Target, ribonuclease VapC from Cytophagales: MIVDSNVIIYAIQPNRDALLQYLLDRIDAIHVSAITKLEVVGFHRLNDVEKDQFETFFDLIKVVDISAAVISTAIRLRQQRRRSLGDSIIAATALLYNLPVLTHNVADFSTVDGLQIISLAEVMNA

Starting antibody Fv, numbered sequentially along each chain: VH: EVQLLESGGGLVQPGGSLRLSCAASGFVLNAYTMSWVRQAPGKGLEWVSSISDHDGSTYYADSVKGRFTISRDNSKNTLYLQMNSLRAEDTAVYYCARMPKSASSSGKGQDVWGQGTTVTVSS VL: QAVLTQPASLSASPGASASLTCTLRSGYSLEFKQVYWYQQKPGSPPQYLLRYLSESAKQQGSGVPSRFSGSKDASANAGILLISGLQSEDEADYYCMIKHRDGWVFGGGTKLTVL

Predicted structure:
């Protein structure tokens, strides 16, 4: 599955043991876009502890490069309707790899044809 | 059949230099992060330096920065540690180690250690 | 800055269990860190025992008996090496290790005595 930025940010917060365990149980199947790593680790207000936790997490999982095919698909998705650069790249990556997106923000992805979506809220309530 | 063999240890005066070598067999050395780990007499293990499998970036413990240099020769499948400005506290057994890969659950790429080479810094 | 703390010594009887702790200090979390365990006998290099990230992401070293197992105590921010059915050959020094940033950190080691 492709995991978006907010899910990773939530997983390291206090009292998120269920989310953390959910991710750890599936660690070998987790993919992220390189844009996600940039967004999370590149945040200028990270403290030393937060940066260490995120870097450690990204070392465990598959970080998918942004290929020319991903960019071409993301261009098409952005031309269809208003989408952020990040969401377009994540959705394009998920389509090309035929993988679902795990996200808290289902609405950001629900309009992408052929995209499978796993709602974080539903997984945490199951 | 994966093996690491260290050499180059010995007795040296404070301020002196030594170069340690680690010959790797059974695997391609630059496919792994390689490290030097030392153990002073009667003490625990201390990480000294690493060279990355990605871009060959080098990293050092604060206690050796500016004095030690890790390098590799891929044509000889050999890791080196150049130790300069040696001090008494550098006296230890120095192990060459192939570090485990960062893959989470794979049974592959387990770490490998050499037998160690002894460095004694004494006047 | 990251520090792994292990008790200096531990004693247990043959056939009993020993639980060796490895606590990460300085505010860093073990939750996404693999904890590696090594056994060292006098005059020998360290030997890899196992690594533990989670119950679904763990690895036993080649030839290491199943009576050695790893776990974590999240509330204590600690890795745990459990040795069950203790044998006299288990008397050794035990080290934990983590990757931290671009370096590696070892615990101070625990001397296990089997009496």
């Amino acid at each position: 599955m492709i995991v978006d930025s907010n899910v990773i940010i939530y997983a390291i917060q206090p009292n998120r043991d269920a989310l953390l365990q959910y991710l750890l149980d599936r660690i070998d199947a987790i993919h992220v876009s390189a844009i996600t790593k940039l967004e999370v680790v590149g945040f200028h207000r990270l403290n030393d502890v937060e940066k260490d936790q995120f870097e450690t997490f990204f070392d465990l999982i598959k970080v998918v490069d942004i290929s020319a095919a991903v960019i071409s698909t993301a261009i098409r998705l952005r031309q269809q309707r208003r989408r952020s650069l990040g969401d377009s790249i994540i959705a394009a990556t998920a389509l090309l790899y035929n993988l679902p997106v795990l996200t808290h923000n289902v609405a950001d992805f629900s309009t992408v044809d052929g995209l499978q979506i796993i709602s974080l809220a539903e997984v945490m309530n199951a | 059949e994966v093996q690491l063999l260290e050499s180059g240890g010995g007795l040296v005066q404070p301020g002196g230099s030594l170069r340690l070598s680690c010959a790797a067999s059974g695997f391609v050395l630059n496919a792994y992060t390689m490290s030097w780990v030392r153990q002073a007499p009667g003490k625990g293990l201390e990480w000294v330096s690493s060279i990355s499998d990605h871009d060959g970036s080098t990293y050092y413990a604060d206690s050796v920065k500016g004095r030690f240099t890790i390098s590799r020769d891929n044509s000889k499948n050999t890791l080196y540690l150049q130790m300069n400005s040696l001090r008494a506290e550098d006296t230890a057994v120095y192990y060459c180690a192939r570090m485990p890969k960062s893959a989470s659950s794979s049974g592959k790429g387990q770490d490998v250690w050499g037998q160690g080479t002894t460095v004694t810094v004494s006047s | 800055q990251a520090v792994l703390t292990q008790p200096a010594s531990l004693s247990a009887s043959p056939g009993a269990s020993a639980s060796l702790t490895c606590t990460l200090r300085s505010g860093y979390s073990l939750e996404f860190k693999q904890v590696y365990w090594y056994q060292q006998k006098p005059g020998s290099p360290p030997q890899y025992l196992l690594r533990y990230l989670s119950e679904s992401a763990k690895q036993q070293g080649s030839g290491v008996p199943s009576r050695f197992s790893g776990s974590k105590d999240a509330s204590a921010n600690a890795g745990i090496l459990l040795i069950s059915g203790l044998q006299s050959e288990d008397e050794a020094d035990y080290y934990c290790m983590i990757k931290h940033r671009d370096g590696w950190v070892f615990g101070g080691g625990t001397k296990l005595t089997v009496l």

All structures and outcomes here reflect a computed view of the interface, and none was measured at the bench.

The first mutant combined light Phe32Met, Ser54Lys and Ser56Gln, and it underperformed the starting design in silico. In CDR-L1, Phe32 had rested on a largely hydrophobic target patch of Ile12, Leu20, Leu24, Thr56 and Phe57, of which methionine kept only Leu20 and Phe57. In CDR-L2, Lys54 still lay against target Leu24, but Gln56 lost serine's hydrogen bonds to target Asp25 and the Leu24 backbone. Thinner coverage of the patch plausibly contributed, though the changes were not separated.

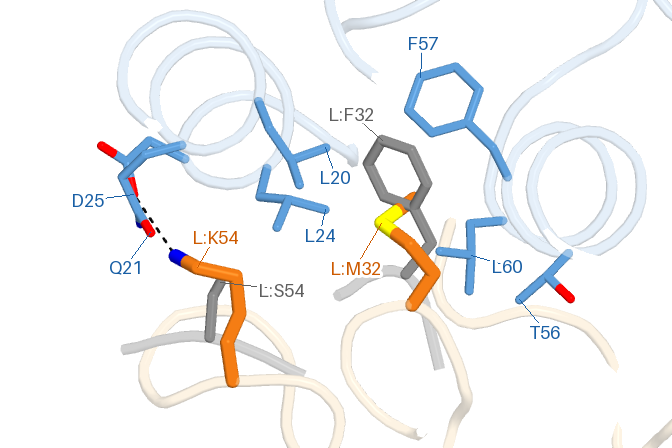
Light Phe32Met and Ser54Lys near target Leu20, Leu24 and Phe57, with old side chains gray, new ones orange and target residues blue. Each close-up shows one of several predicted models, with close polar atoms joined by dashes; only those that persist from model to model count as bonds in the text.

Light Gly27Val, Tyr28Thr and Leu53Gln had a strongly negative predicted effect. Light Tyr28 had hydrogen-bonded to target Asp48 and leaned on Val49 and Asp52, while light Leu53 had nestled among target Leu24, Ile27 and Leu60. A polar amide probably suited those aliphatic neighbors poorly, but the mutant could not be placed reliably on the target.

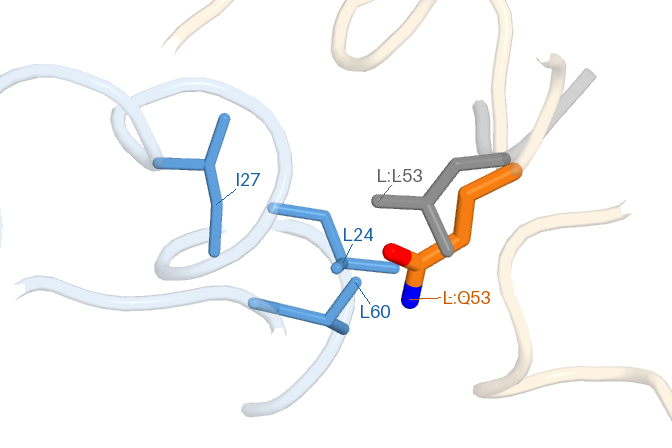
Light Leu53Gln with target Leu24, Ile27 and Leu60.

Heavy Lys101His, in CDR-H3, was expected to reduce affinity. The lysine had made no consistent contact with the target and the mutant's binding mode was uncertain, so the contacts offered no explanation.

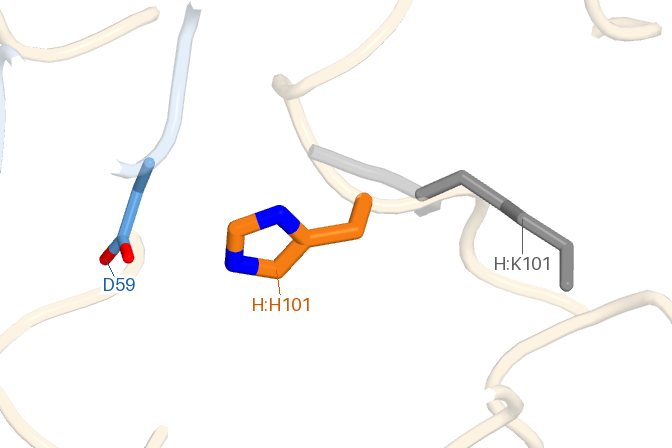
Heavy Lys101His with target Asp59.

With light Tyr28Asp, Ser29Asp and Phe32Tyr, the design underperformed by a wide margin in silico. No dependable complex emerged. Light Tyr28 had sat against target Asp48 and Asp52, and light Ser29 had grazed target Gln53, so two new carboxylates there may have been repelled. Tyrosine would also have brought a hydroxyl into the hydrophobic patch.

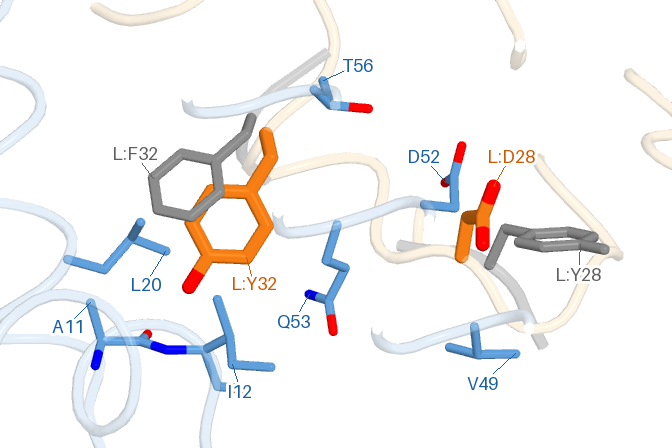
Light Phe32Tyr and Tyr28Asp, overlaid on the incumbent's pose, with target Ile12, Leu20, Val49 and Asp52.

The predicted effect of heavy Ser104Trp with light Ser54Ile and Lys99Asn was strongly negative. The new contacts were unresolved, but asparagine could not have kept the salt bridge from Lys99, in CDR-L3, to target Asp59. Added bulk may also have mattered, as heavy Ser104 had skimmed target Asp28 and Leu60, and light Ser54 had touched target Leu24.

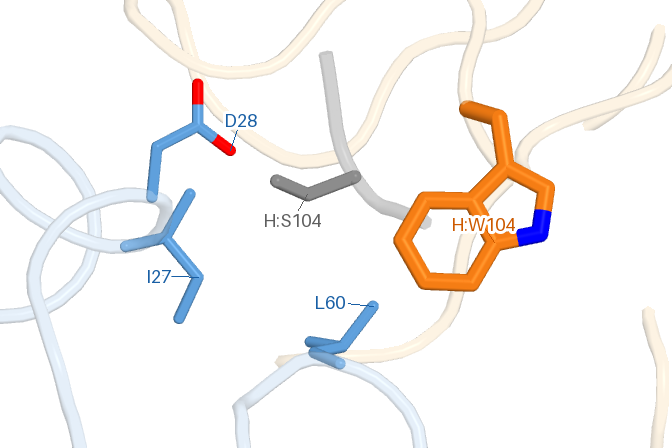
Heavy Ser104Trp, overlaid on the incumbent's pose, with target Ile27, Asp28 and Leu60.

Heavy Ser102Leu, together with light Leu53Trp and Arg101Ser, was expected to reduce affinity sharply. Heavy Ser102 had been marginal to the interface, whereas light Arg101 had held target Asp48 through a salt bridge and a hydrogen bond to its backbone. Serine removed that charge, and tryptophan may have overfilled the space that light Leu53 had occupied. Without a trustworthy pose, both explanations remained tentative.

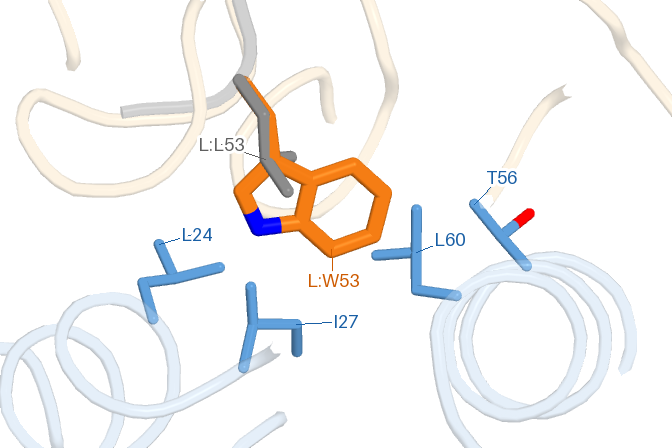
Light Leu53Trp, overlaid on the incumbent's pose, with target Leu24, Ile27, Thr56 and Leu60.

Light Gln34Leu, in CDR-L1, greatly underperformed in silico. The glutamine had no stable target contact, yet replacing it left the complex poorly defined. It may have helped shape the loops, but the contacts did not account for the result.

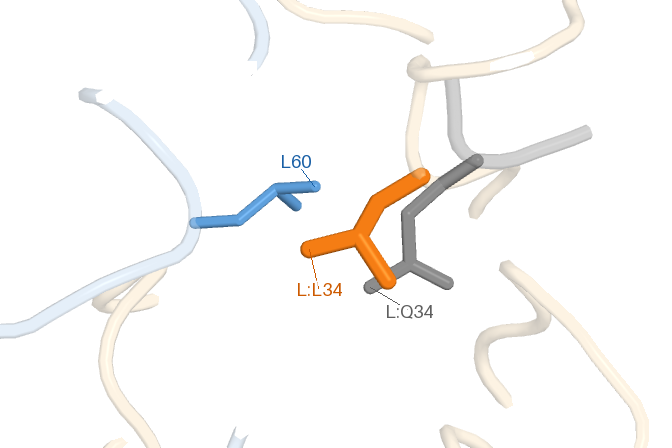
Light Gln34Leu with target Leu60.

For heavy Ser104Lys with light Tyr28Asn and Ser54Met, the predicted effect was negative. Lysine might have complemented nearby target Asp28, but the mutant found no convincing placement. Losing the tyrosine ring beside target Val49, or crowding target Leu24 with methionine, could have contributed.

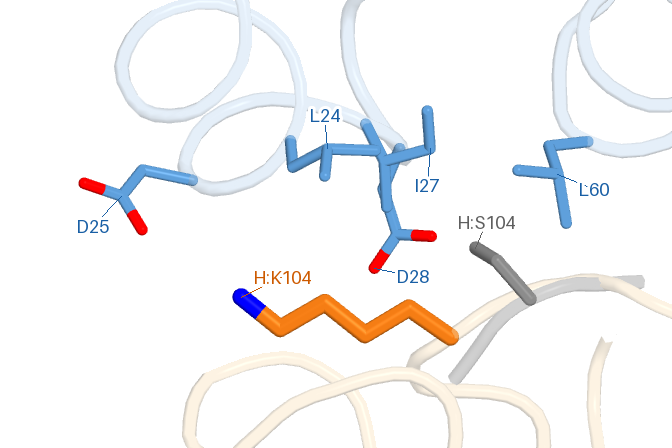
Heavy Ser104Lys with target Asp25, Ile27, Asp28 and Leu60.

A mutant carrying light Tyr28Asn, Glu31Asp and Ser54Thr underperformed in silico, so the starting design remained the incumbent. Light Asp31 and Thr54 preserved the packing against target Leu20 and Leu24, respectively, but light Asn28 only brushed target Asp52. Light Ser56 also lost its hydrogen bond to the target Leu24 backbone, and light Arg101 its salt bridge to target Asp48. These losses apparently went uncompensated.

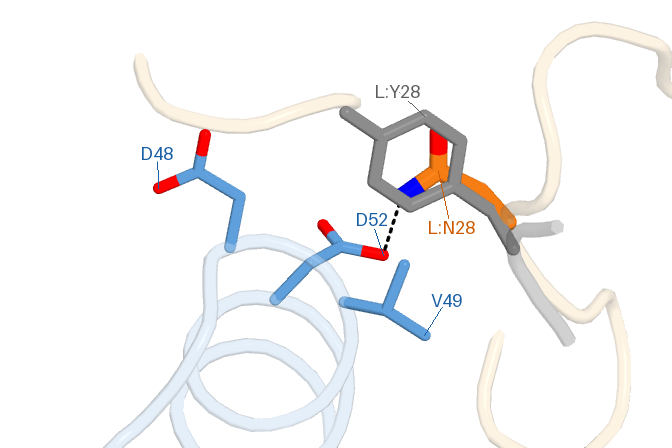
Light Tyr28Asn with target Asp48, Val49 and Asp52.

Heavy Ser102Arg with light Glu31Gly and Ser56Glu outperformed the starting design in silico and became the incumbent. Glycine removed a carboxylate that had sat close to target Asp17, and its flexibility may have let CDR-L1 resettle. Light Ser29 and Phe32 gained backbone hydrogen bonds to target Gln53, and the phenylalanine also reached target Leu23, while light Tyr28 gave up its hydrogen bond and much of its packing. Light Glu56 lay against target Asp25 without serine's hydrogen bonds, and heavy Arg102 stayed peripheral. Relief of charge repulsion was a plausible cause, although no change was tested alone.

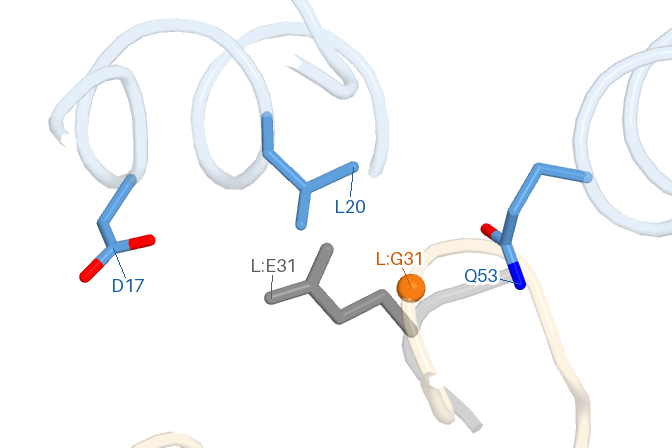
Light Glu31Gly with target Asp17, Leu20 and Gln53.

Heavy Lys101His, made on this incumbent, was predicted to be roughly neutral and was not kept. Neither side chain engaged the target steadily, and a new hydrogen bond from heavy Ser104 to target Asp28 brought no evident benefit.

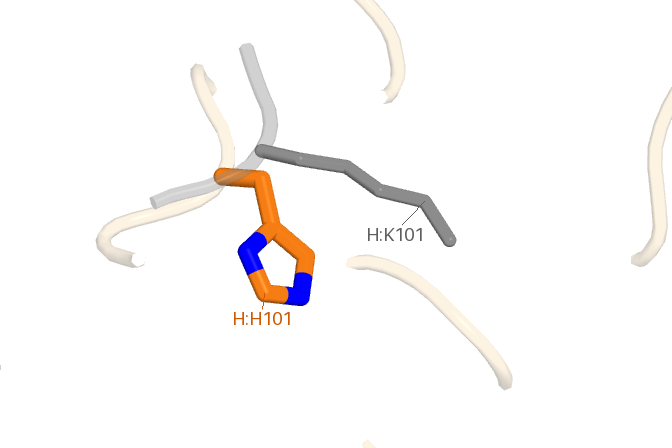
Heavy Lys101His, with no target residue near enough to draw.

Combining heavy Val28Thr and Ala103Phe with light Phe32Ile was expected to reduce affinity. Heavy position 28 stayed out of the interface, and heavy Phe103 gained packing against target Ile27. Light Ile32, however, retained only target Leu20 and Thr56, and the loop's backbone hydrogen bonds to target Gln53 disappeared. Like methionine, isoleucine seemed unable to span the patch as the flat ring had.

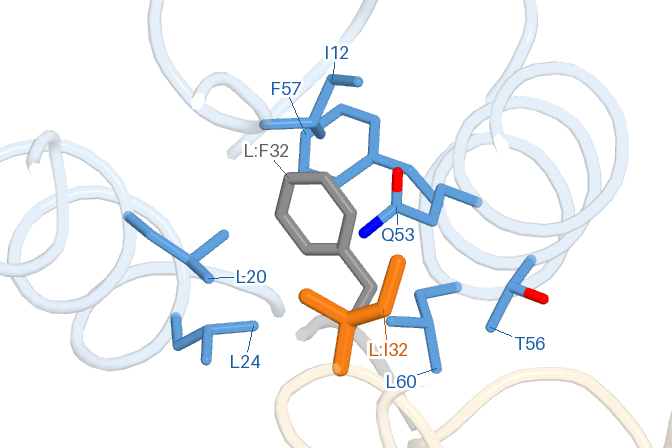
Light Phe32Ile with target Ile12, Leu20, Leu24, Thr56 and Phe57.

Light Lys33His had a positive predicted effect and was carried forward. The lysine, in CDR-L1, had formed a salt bridge with target Asp52. Histidine hydrogen-bonded to the same aspartate and packed against both it and target Thr56. A compact polar ring apparently fitted this helical surface better than a long, charged chain.

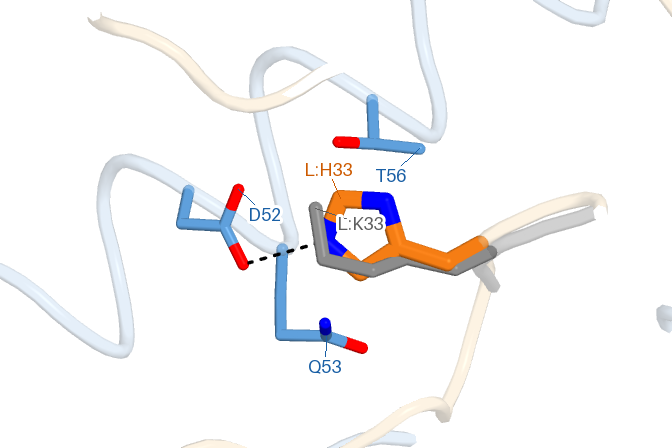
Light Lys33His with target Asp52, Gln53 and Thr56.

Heavy Val28Thr and Asn30Ser with light Asp102Lys were expected to enhance affinity, and all three joined the incumbent. The two CDR-H1 positions had no persistent target contact before or after. Light Asp102, in CDR-L3, had none either, but lysine formed a salt bridge with target Asp48. Reversing the charge beside this acidic stretch was the likeliest reason, though the heavy changes could not be excluded.

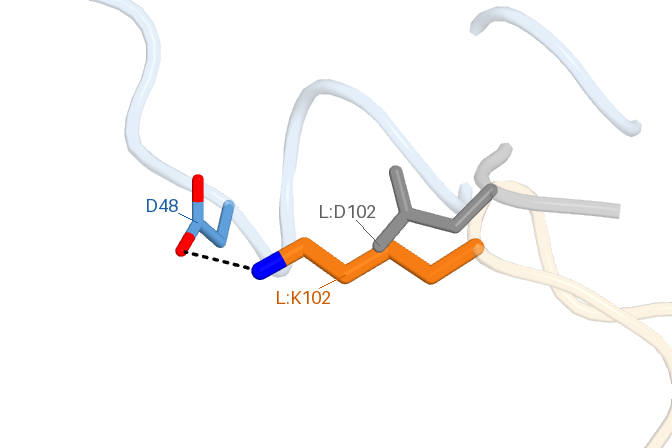
Light Asp102Lys with target Asp48.

Light Phe32Trp underperformed the incumbent heavily in silico. Tryptophan covered much of the same patch and extended to target Leu60, but it lost target Ile12 and the backbone hydrogen bond to Gln53. Light Arg101 also ended up near the like charge of target Lys51. The larger ring may have pushed the loops out of register.

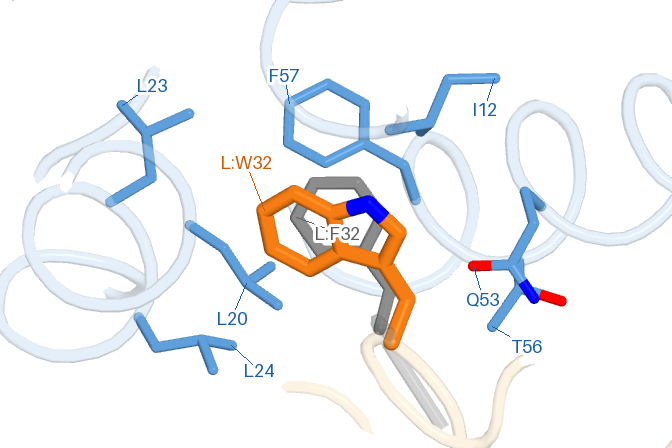
Light Phe32Trp with target Ile12, Leu20, Leu23, Gln53 and Phe57.

The best design overall carried heavy Val28Thr, Asn30Ser and Ser102Arg and light Glu31Gly, Lys33His, Ser56Glu and Asp102Lys. It far outperformed the starting design in silico, and its interface was predicted with confidence.

Final sequence: VH: EVQLLESGGGLVQPGGSLRLSCAASGFTLSAYTMSWVRQAPGKGLEWVSSISDHDGSTYYADSVKGRFTISRDNSKNTLYLQMNSLRAEDTAVYYCARMPKRASSSGKGQDVWGQGTTVTVSS VL: QAVLTQPASLSASPGASASLTCTLRSGYSLGFHQVYWYQQKPGSPPQYLLRYLSEEAKQQGSGVPSRFSGSKDASANAGILLISGLQSEDEADYYCMIKHRKGWVFGGGTKLTVL

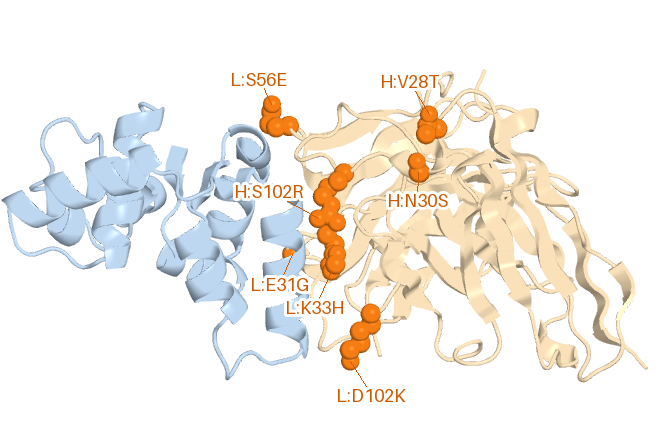
The final complex, with the target pale blue, the binder pale orange and side chains that differ from the start as orange spheres.

Against this target, the predictions favored an interface carried by the light chain and centered on two hydrophobic side chains. Light Phe32 covered target Ile12, Leu20, Leu23, Leu24, Thr56 and Phe57, and light Leu53 met target Leu24, Ile27 and Leu60. Beside them, light Gln34 rested on target Leu60, and the small light Ser54 hydrogen-bonded to the target Leu24 backbone. The preferred CDR-L1 had glycine at 31 and backbone hydrogen bonds from positions 29 and 32 to target Gln53. The neighboring acidic stretch was best matched by polar or basic partners: light His33 and His100 at target Asp52, light Arg101 at target Glu55, and light Lys102 at target Asp48.

The predictions most clearly disfavored tryptophan at light 32 and leucine at light 34, each tested alone. Every mutant that replaced light Tyr28, Phe32, Leu53, Ser54, Lys99 or Arg101 also underperformed, though mostly alongside other changes. More tentatively, they favored keeping acidic side chains in CDR-L1 and CDR-L3 away from target Asp17, Asp48 and Asp52.